Side chains at the interface of a CheW minibinder

An isoleucine on a strand of the chemotaxis protein CheW from Gluconobacter stands out at this site, because a leucine, an arginine and another isoleucine of the binder all meet it. CheW is the target, and the binder is an 81-residue miniprotein that approaches it with its first helix and two strands. All structures and binding effects here are computed estimates, which only experiments could confirm.

Target sequence: MSQILIFSSNNQEYSIDIRCVKEIRNWINSTPVPDSSEFLEGIINIRGSVIPLIDFSKKINASGMKHEKKAIIVVEGNNKIISFSVEDVLEILDFEQENLKDFSNLNLNENCSFFEGIINLENRNIFKIDESLFIKDCIHGD

Starting binder: QERAFEIYVRLLRIFIKIIRILQKNASGGSYVVPFYVRFRNRGGDRFIVVVFYEDDPDLSPEEREELEELAEEAYRLIRQQ

Computed backbone of the complex, before any changes:
Amino acid sequence: MSQILIFSSNNQEYSIDIRCVKEIRNWINSTPVPDSSEFLEGIINIRGSVIPLIDFSKKINASGMKHEKKAIIVVEGNNKIISFSVEDVLEILDFEQENLKDFSNLNLNENCSFFEGIINLENRNIFKIDESLFIKDCIHGD
Amino acid sequence: QERAFEIYVRLLRIFIKIIRILQKNASGGSYVVPFYVRFRNRGGDRFIVVVFYEDDPDLSPEEREELEELAEEAYRLIRQQ
């Protein structure tokens, strides 16, 4: 049994293991970084640490967020800390492994290799993020 | 330790409920006060930003009462650590 944080962007629900979540905060402006990837909104200072702020909507190949970003989620894994902006943070749910459906029957573009599957709960389809792959892709990939 | 992490998650659930009420009904009436609650466990420190808000005329009496109850619950949990 794992606990997951559910958030949304572009009318789709996503989730990440709560154990990697270091902080959830309201939106703040970032400092732009010249000549950086289109997914990087900038850098932010969190209690003296400078960390990257990723636009989650752009990272998943969606058009930029239609609405104002509402929240920033700070995560840590692989001894790295990153943050990403989302449209809404929804809730924390308990997650059962048997509810996770493998992507084998989904025709998803491989641009988002950090999804481990979809959680089917009632009438909700929630993409489950592999936090280690997500963090690595944000740091090393564009 | 797992108890500190459990309290952290309970506070996050409360914080998310508070933020959703404020964002749903108050387009610009809330603000953030720089107050952090630190939790230490085997995974390092974790933080919650405590949000304070002004009396927003767009909030219903029921929403105001819910926010007060959530804030009281959060304060009880914070005092436990």
């Amino acid at each position: 049994m794992s606990q997951i944080l559910i958030f949304s962007s572009n009318n789709q629900e996503y989730s990440i293991d709560i154990r990697c979540v270091k902080e959830i905060r309201n939106w703040i402006n970032s400092t732009p970084v010249p000549d950086s990837s289109e997914f990087l909104e900038g850098i932010i200072n969190i209690r003296g640490s400078v960390i990257p702020l990723i636009d989650f909507s752009k990272k998943i190949n969606a058009s930029g967020m239609k609405h104002e970003k509402k929240a920033i989620i700070v995560v840590e894994g692989n001894n790295k800390i990153i943050s990403f902006s989302v449209e809404d943070v929804l809730e924390i749910l308990d997650f059962e492994q048997e509810n996770l459906k493998d992507f084998s029957n989904l025709n998803l573009n491989e641009n988002c290799s950090f999804f481990e599957g979809i959680i089917n709960l009632e009438n909700r389809n929630i993409f489950k993020i592999d936090e280690s792959l997500f963090i690595k892709d944000c740091i090393h990939g564009d | 330790q797992e108890r500190a992490f459990e309290i952290y998650v309970r506070l996050l659930r409360i914080f998310i409920k508070i933020i959703r009420i404020l964002q749903k009904n108050a387009s610009g009436g809330s603000y953030v006060v720089p107050f952090y609650v630190r939790f230490r466990n085997r995974g390092g420190d974790r933080f919650i930003v405590v949000v304070f808000y002004e009396d927003d005329p767009d909030l219903s009496p029921e929403e105001r009462e819910e926010l007060e109850e959530l804030a009281e619950e959060a304060y009880r949990l914070i005092r436990q650590q």

That isoleucine is target Ile92. Nearby lie Ile18 and Ile24, along with the charged Arg19, Lys22 and Arg47. Edits always refer to the binder, and each variant is made from and compared with the working design, the best so far.

1. Arg20Leu/Phe47Tyr. Helix residue Arg20 hydrogen-bonds to the target's Val89 backbone and touches Leu90. Phe47, on the second strand, pairs backbones with target Lys22 and rests against Arg47. Computed for this pair: essentially unaltered binding. Leu20 loses the hydrogen bond but still touches Leu90, while Tyr47 keeps both contacts, suggesting room for a hydroxyl. The working design stays.

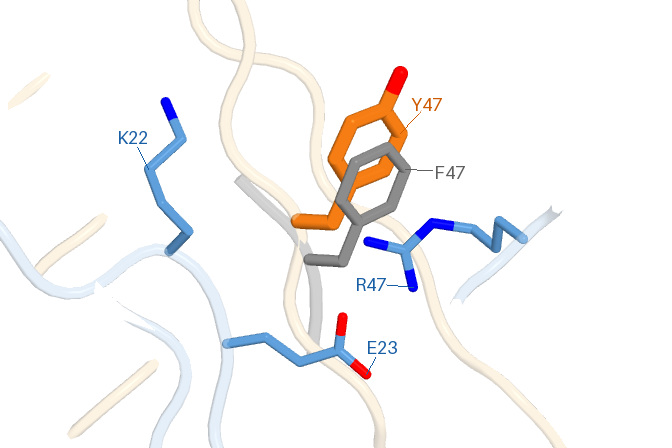
Phe47Tyr beside target Lys22, Glu23 and Arg47, with the old side chain gray, the new one orange and target residues blue. Dashes in these pictures mark polar contacts in a single prediction; the text counts only contacts that most of the models share.

2. Glu2Asp/Leu12Phe. Both lie in the first helix, where Glu2 forms a salt bridge with target Arg19 and Leu12 nestles among Ile18, Ile24 and Ile92. With these edits, the binder is expected to bind far less tightly. No reliable complex emerges, and the variant is dropped. A rigid ring may crowd the isoleucines, though the shorter acid could also contribute.

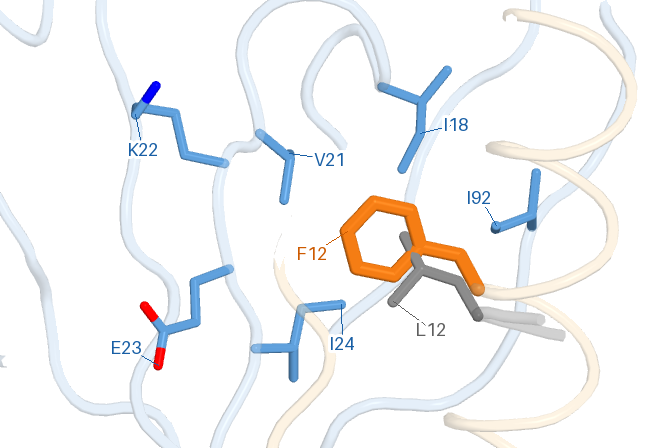
Leu12Phe among target Ile18, Val21, Ile24 and Ile92.

3. Arg13Tyr/Asp45Met. Helix residue Arg13 lies against target Ile92 and hydrogen-bonds to its backbone, and loop residue Asp45 bonds through its own backbone to target Lys22. Introduce these edits and the prediction is a steep decline in binding. The binder's placement becomes uncertain. Tyrosine may be unable to copy arginine's flexible reach, but the two effects cannot be separated. Neither edit is kept.

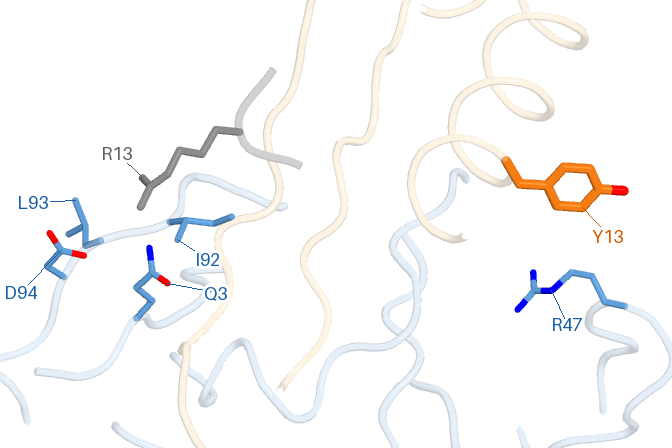
Arg13Tyr near target Ile92, Leu93 and Asp94, with the variant laid onto the earlier design's pose.

4. Tyr8Gln/Arg13Tyr. Tyr8, in the helix, hydrogen-bonds to the target's Val21 backbone, and Arg13 to that of Ile92. Modelled engagement of the target wanes sharply. There is no trustworthy arrangement to inspect, and the working design stands. Glutamine is shorter than tyrosine, so this pair may release both holds on the target backbone.

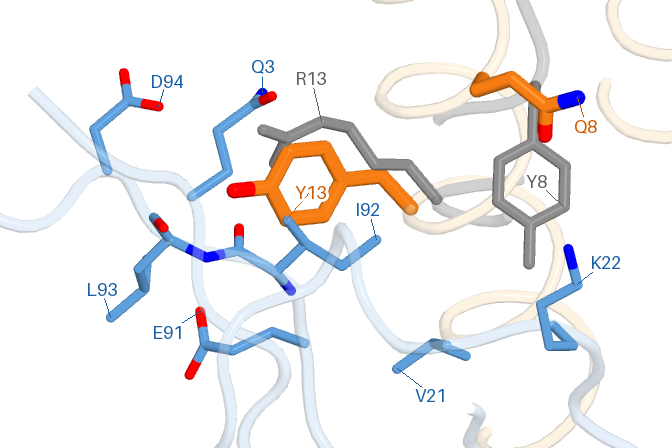
Tyr8Gln and Arg13Tyr near target Val21, Lys22 and Ile92, with the variant laid onto the earlier design's pose.

5. Leu12Arg/Gln23Met. Leu12 sits among the target isoleucines, while Gln23, farther along the helix, touches target Lys70 and hydrogen-bonds to its backbone. For this variant, predicted affinity falls steeply. It finds no dependable binding position and is discarded. Burying a charge among hydrocarbons is probably costly, and methionine also lacks glutamine's hydrogen-bonding amide.

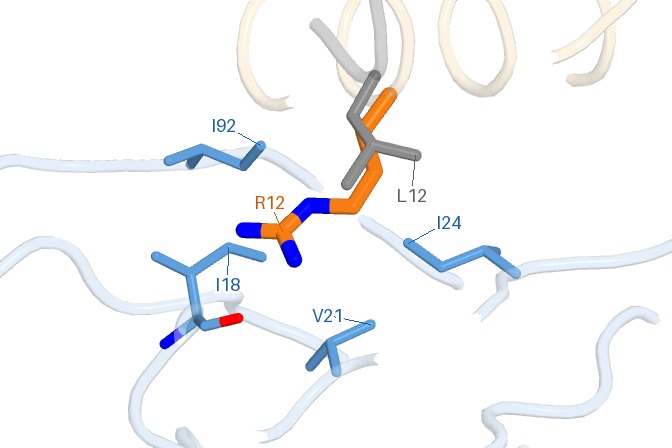
Leu12Arg beside target Ile18, Val21, Ile24 and Ile92, with the variant laid onto the earlier design's pose.

6. Arg13Tyr/Arg20Asn. These helix arginines hydrogen-bond to the target backbone at Ile92 and Val89, respectively. Computed for the pair: much weaker binding. The complex is again poorly defined, and the edits are dropped. Three different pairings of Arg13Tyr now give the same result, which casts suspicion on that tyrosine without isolating it.

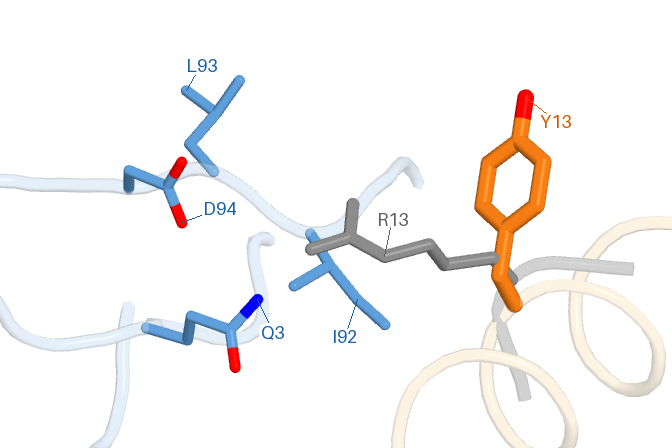
Arg13Tyr near target Gln3, Ile92, Leu93 and Asp94.

7. Phe35Gly/Tyr36Glu. On the first strand, Phe35 has no lasting target contact and Tyr36 hydrogen-bonds to target Arg25. With these edits, the binder is expected to bind more tightly. Glu36 lies against target Arg47 and forms a salt bridge with it. Binder Tyr8 adds a bond to the Lys22 backbone, and Phe47 reaches Glu23. Charge pairing plausibly helps, although Gly35, still without contacts, may let the strand adjust. This becomes the working design.

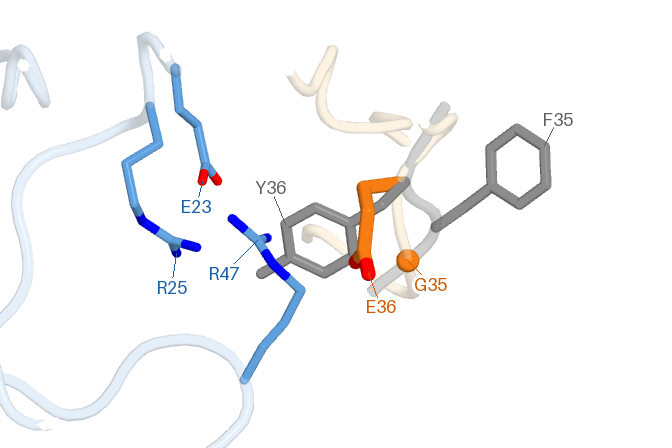
Phe35Gly and Tyr36Glu with target Glu23, Arg25 and Arg47.

8. Tyr31Ile/Leu59Phe. Both are loop residues: Tyr31 leans on target Asn26, and Leu59 makes no regular contact. Introduce this pair and the model gives a large decline in binding. No convincing complex forms, and neither edit stays. Isoleucine may cover Asn26 less well than a flat ring, or Phe59 may disturb the binder's fold.

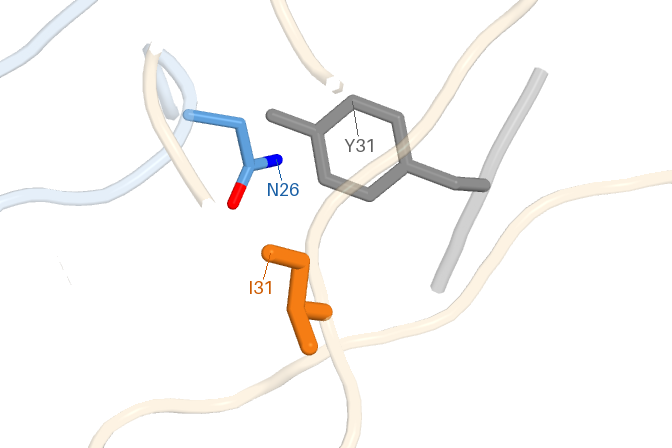
Tyr31Ile beside target Asn26, with the variant laid onto the earlier design's pose.

9. Gly43Trp/Phe47Trp. Loop residue Gly43 bonds through its backbone to target Lys22. Phe47 pairs backbones with Lys22 and touches Glu23 and Arg47. Predicted engagement of the target wanes. Trp43 only grazes Lys22, and Trp47 keeps the pairing and Arg47 but, like binder Val49, loses Glu23. The added bulk seems to loosen this edge, so the working design stays.

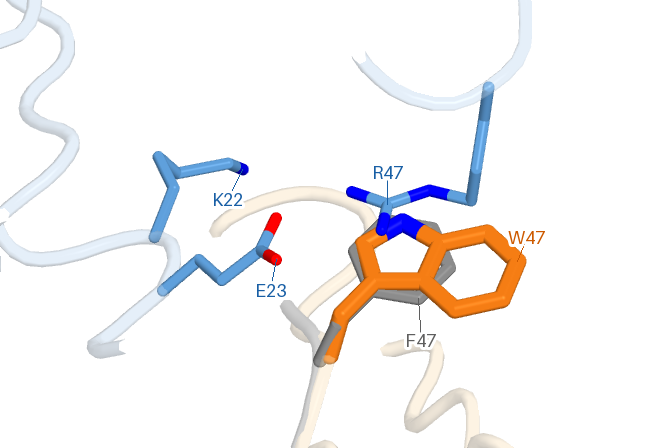
Phe47Trp beside target Lys22, Glu23 and Arg47.

10. Phe15Leu/Tyr31Arg. Helix residue Phe15 touches target Ile24, and Tyr31 touches Asn26. For this variant, computed affinity declines greatly. Leu15 still reaches Ile24, but Arg31 makes no stable contact. Binder Arg20 gains a salt bridge to Asp88, while Arg13 loses the one it has been making with Asp94, and Gly43 and Arg46 lose contacts with Lys22. Removing two rings may shift the whole binder. The variant is rejected.

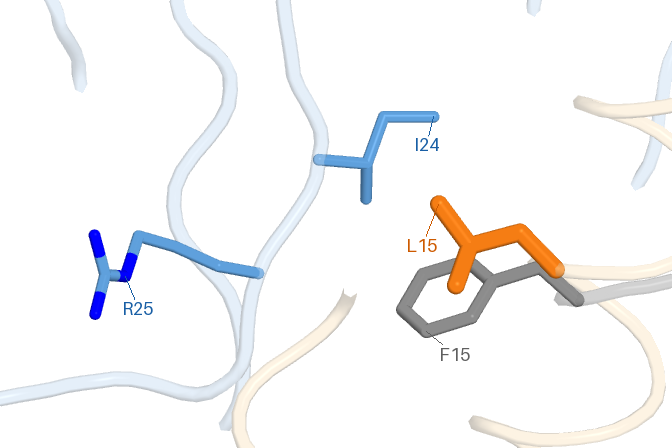
Phe15Leu near target Ile24 and Arg25.

11. Tyr8Trp/Phe47Ile. Tyr8 hydrogen-bonds to the target backbone at Val21 and Lys22, and Phe47 contacts Lys22, Glu23 and Arg47. Computed for these edits: far weaker binding. Trp8 touches Ile18 and Val21 without the hydrogen bonds, and Ile47 loses Glu23. Binder Phe15 also leaves Ile24, and Glu36 no longer lies against Arg47. Nonpolar contact may be a poor substitute for the hydroxyl's bonds. Both edits are dropped.

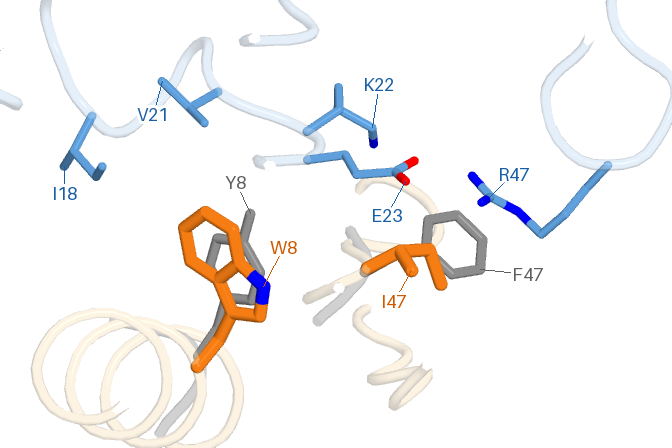
Tyr8Trp and Phe47Ile with target Ile18, Val21, Lys22, Glu23 and Arg47.

12. Arg13Ala/Glu36Asp. Arg13 touches target Ile92, bonds to its backbone and pairs with Asp94. Glu36 both touches and charge-pairs with target Arg47. With these edits, the binder is expected to bind less tightly. Ala13 scarcely reaches Ile92, and Asp36 retains only the salt bridge. Side-chain length probably matters at one or both positions, and the longer residues stay.

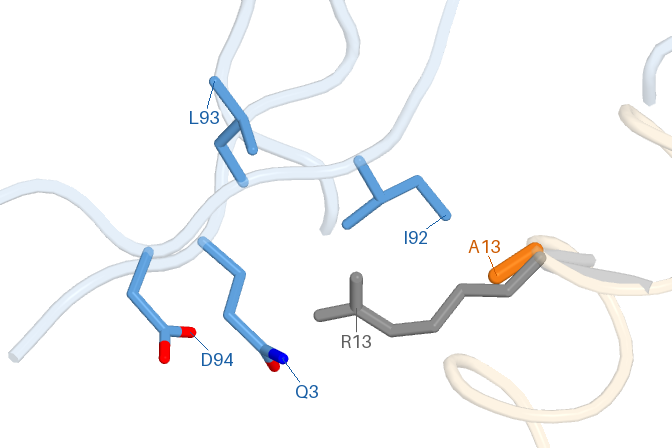
Arg13Ala near target Gln3, Ile92, Leu93 and Asp94.

13. Phe39Leu/Asn41Phe. Neither Phe39, on the first strand, nor Asn41, in the following loop, has a persistent target contact. Introduce these edits and you get a predicted improvement in binding. The new residues also stay clear of the target. The backbone bond to Lys22 passes from binder Gly43 to Gly44, and Glu2 regains its lapsed salt bridge with Arg19. The loop may settle differently, but the contacts do not clearly explain the gain. Both edits enter the working design.

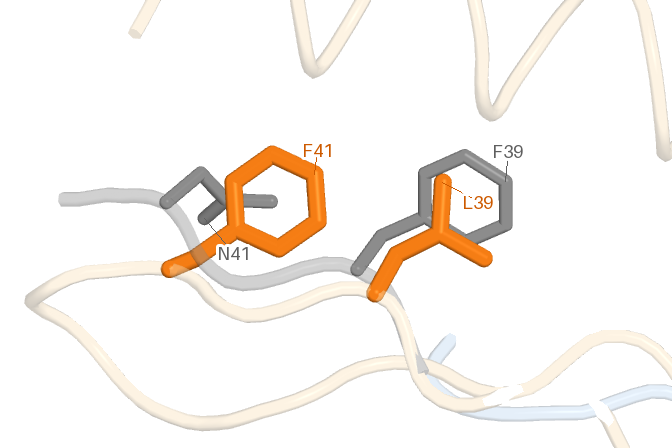
Phe39Leu and Asn41Phe, with no target residue close enough to be drawn.

14. Ile19Arg/Gly28Leu. Ile19, in the helix, and Gly28, in a loop, make no consistent target contact. Modelled engagement by this variant wanes severely. Arg19 hydrogen-bonds to target Asn26 and the Lys70 backbone, Arg20 pairs with Asp88, and Leu28 stays away. However, binder Glu2, Phe15 and Gly44 lose Arg19, Ile24 and Lys22 on the target, respectively. The new bonds may come at the price of overall fit, and the variant is set aside.

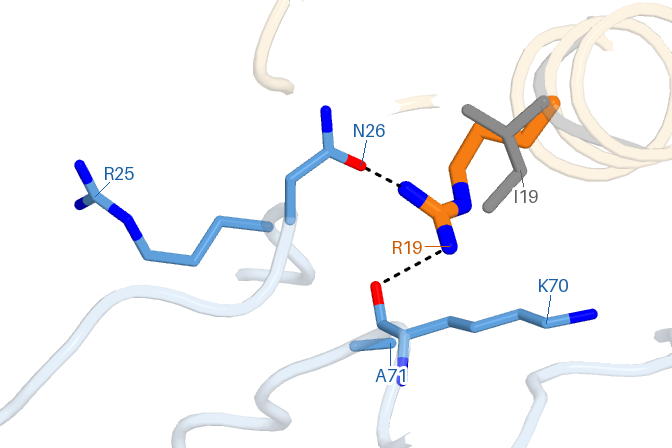
Ile19Arg near target Arg25, Asn26, Lys70 and Ala71.

15. Gln23Asn/Pro34Val. Helix residue Gln23 now simply touches target Lys70, and Pro34, on the first strand, has no stable contact. For this variant, predicted affinity improves. Asn23 keeps touching Lys70 and adds a hydrogen bond through its backbone. Binder Ile16 regains Ile24 and Arg20 pairs with Asp88, though Glu36 loses its salt bridge. Val34 makes no contact, but valine suits a strand better than proline, so either edit could be responsible. Both join the working design.

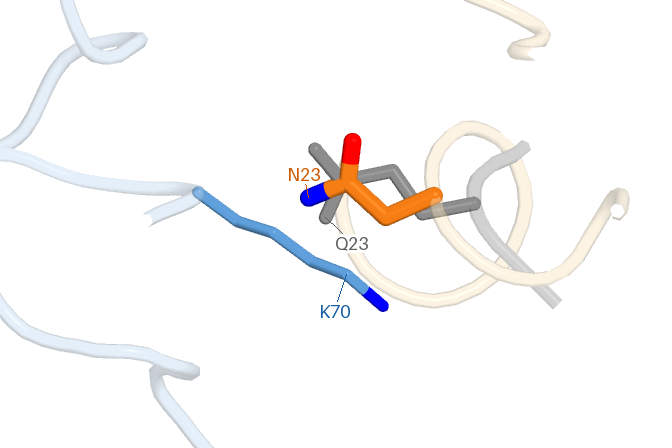
Gln23Asn beside target Lys70.

16. Val37Leu/Val50Pro. These valines, on the first and second strands, have no sustained target contact. Computed for this pair: much weaker binding. Neither replacement engages the target. Glu36 recovers its salt bridge, but binder Arg20 loses its bond to Val89, Gly44 its bond to Lys22, and Val49 its contact with Arg25. Proline lacks a backbone NH and may distort the sheet. The working design stays.

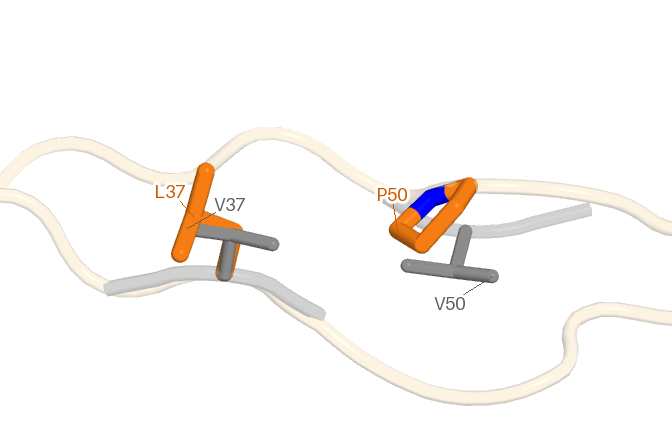
Val37Leu and Val50Pro, with no target residue close enough to be drawn.

The best design overall is variant 15, carrying Gln23Asn/Pro34Val/Phe35Gly/Tyr36Glu/Phe39Leu/Asn41Phe. It is predicted to bind far better than the starting binder, with a confidently modelled interface.

Final binder: QERAFEIYVRLLRIFIKIIRILNKNASGGSYVVVGEVRLRFRGGDRFIVVVFYEDDPDLSPEEREELEELAEEAYRLIRQQ

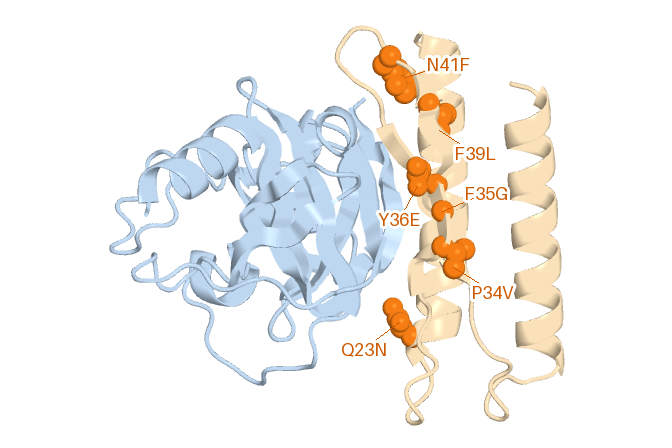
The final complex, with the target pale blue, the binder pale orange and side chains that differ from the start as orange spheres.

What does this target want? Since all edits came in pairs, preferences at single positions are inferences. The predictions favor a nonpolar helix face, with binder Val9, Leu12, Phe15 and Ile16 together covering target Ile18, Ile24 and Ile92. Around it they favor long side chains that reach the target backbone: Tyr8 for Val21 and Lys22, and Arg13 for Ile92, with its charge beside Asp94. Position 20 appears more tolerant, accepting leucine in one pairing, and a small amide at 23 suits Lys70.

Along the sheet and its loops, the predictions favor backbone bonds to target Lys22 from binder residues 44, 45 and 47, phenylalanine or tyrosine at 47, glutamate at 36 against Arg47, and tyrosine at 31 against Asn26. They disfavor variants with a ring or charge at 12, tyrosine or alanine at 13, loss of the hydroxyl at 8, tryptophans at 43 and 47, or proline at 50. Above all, they favor preserving the overall fit over adding a salt bridge or hydrogen bond at its expense.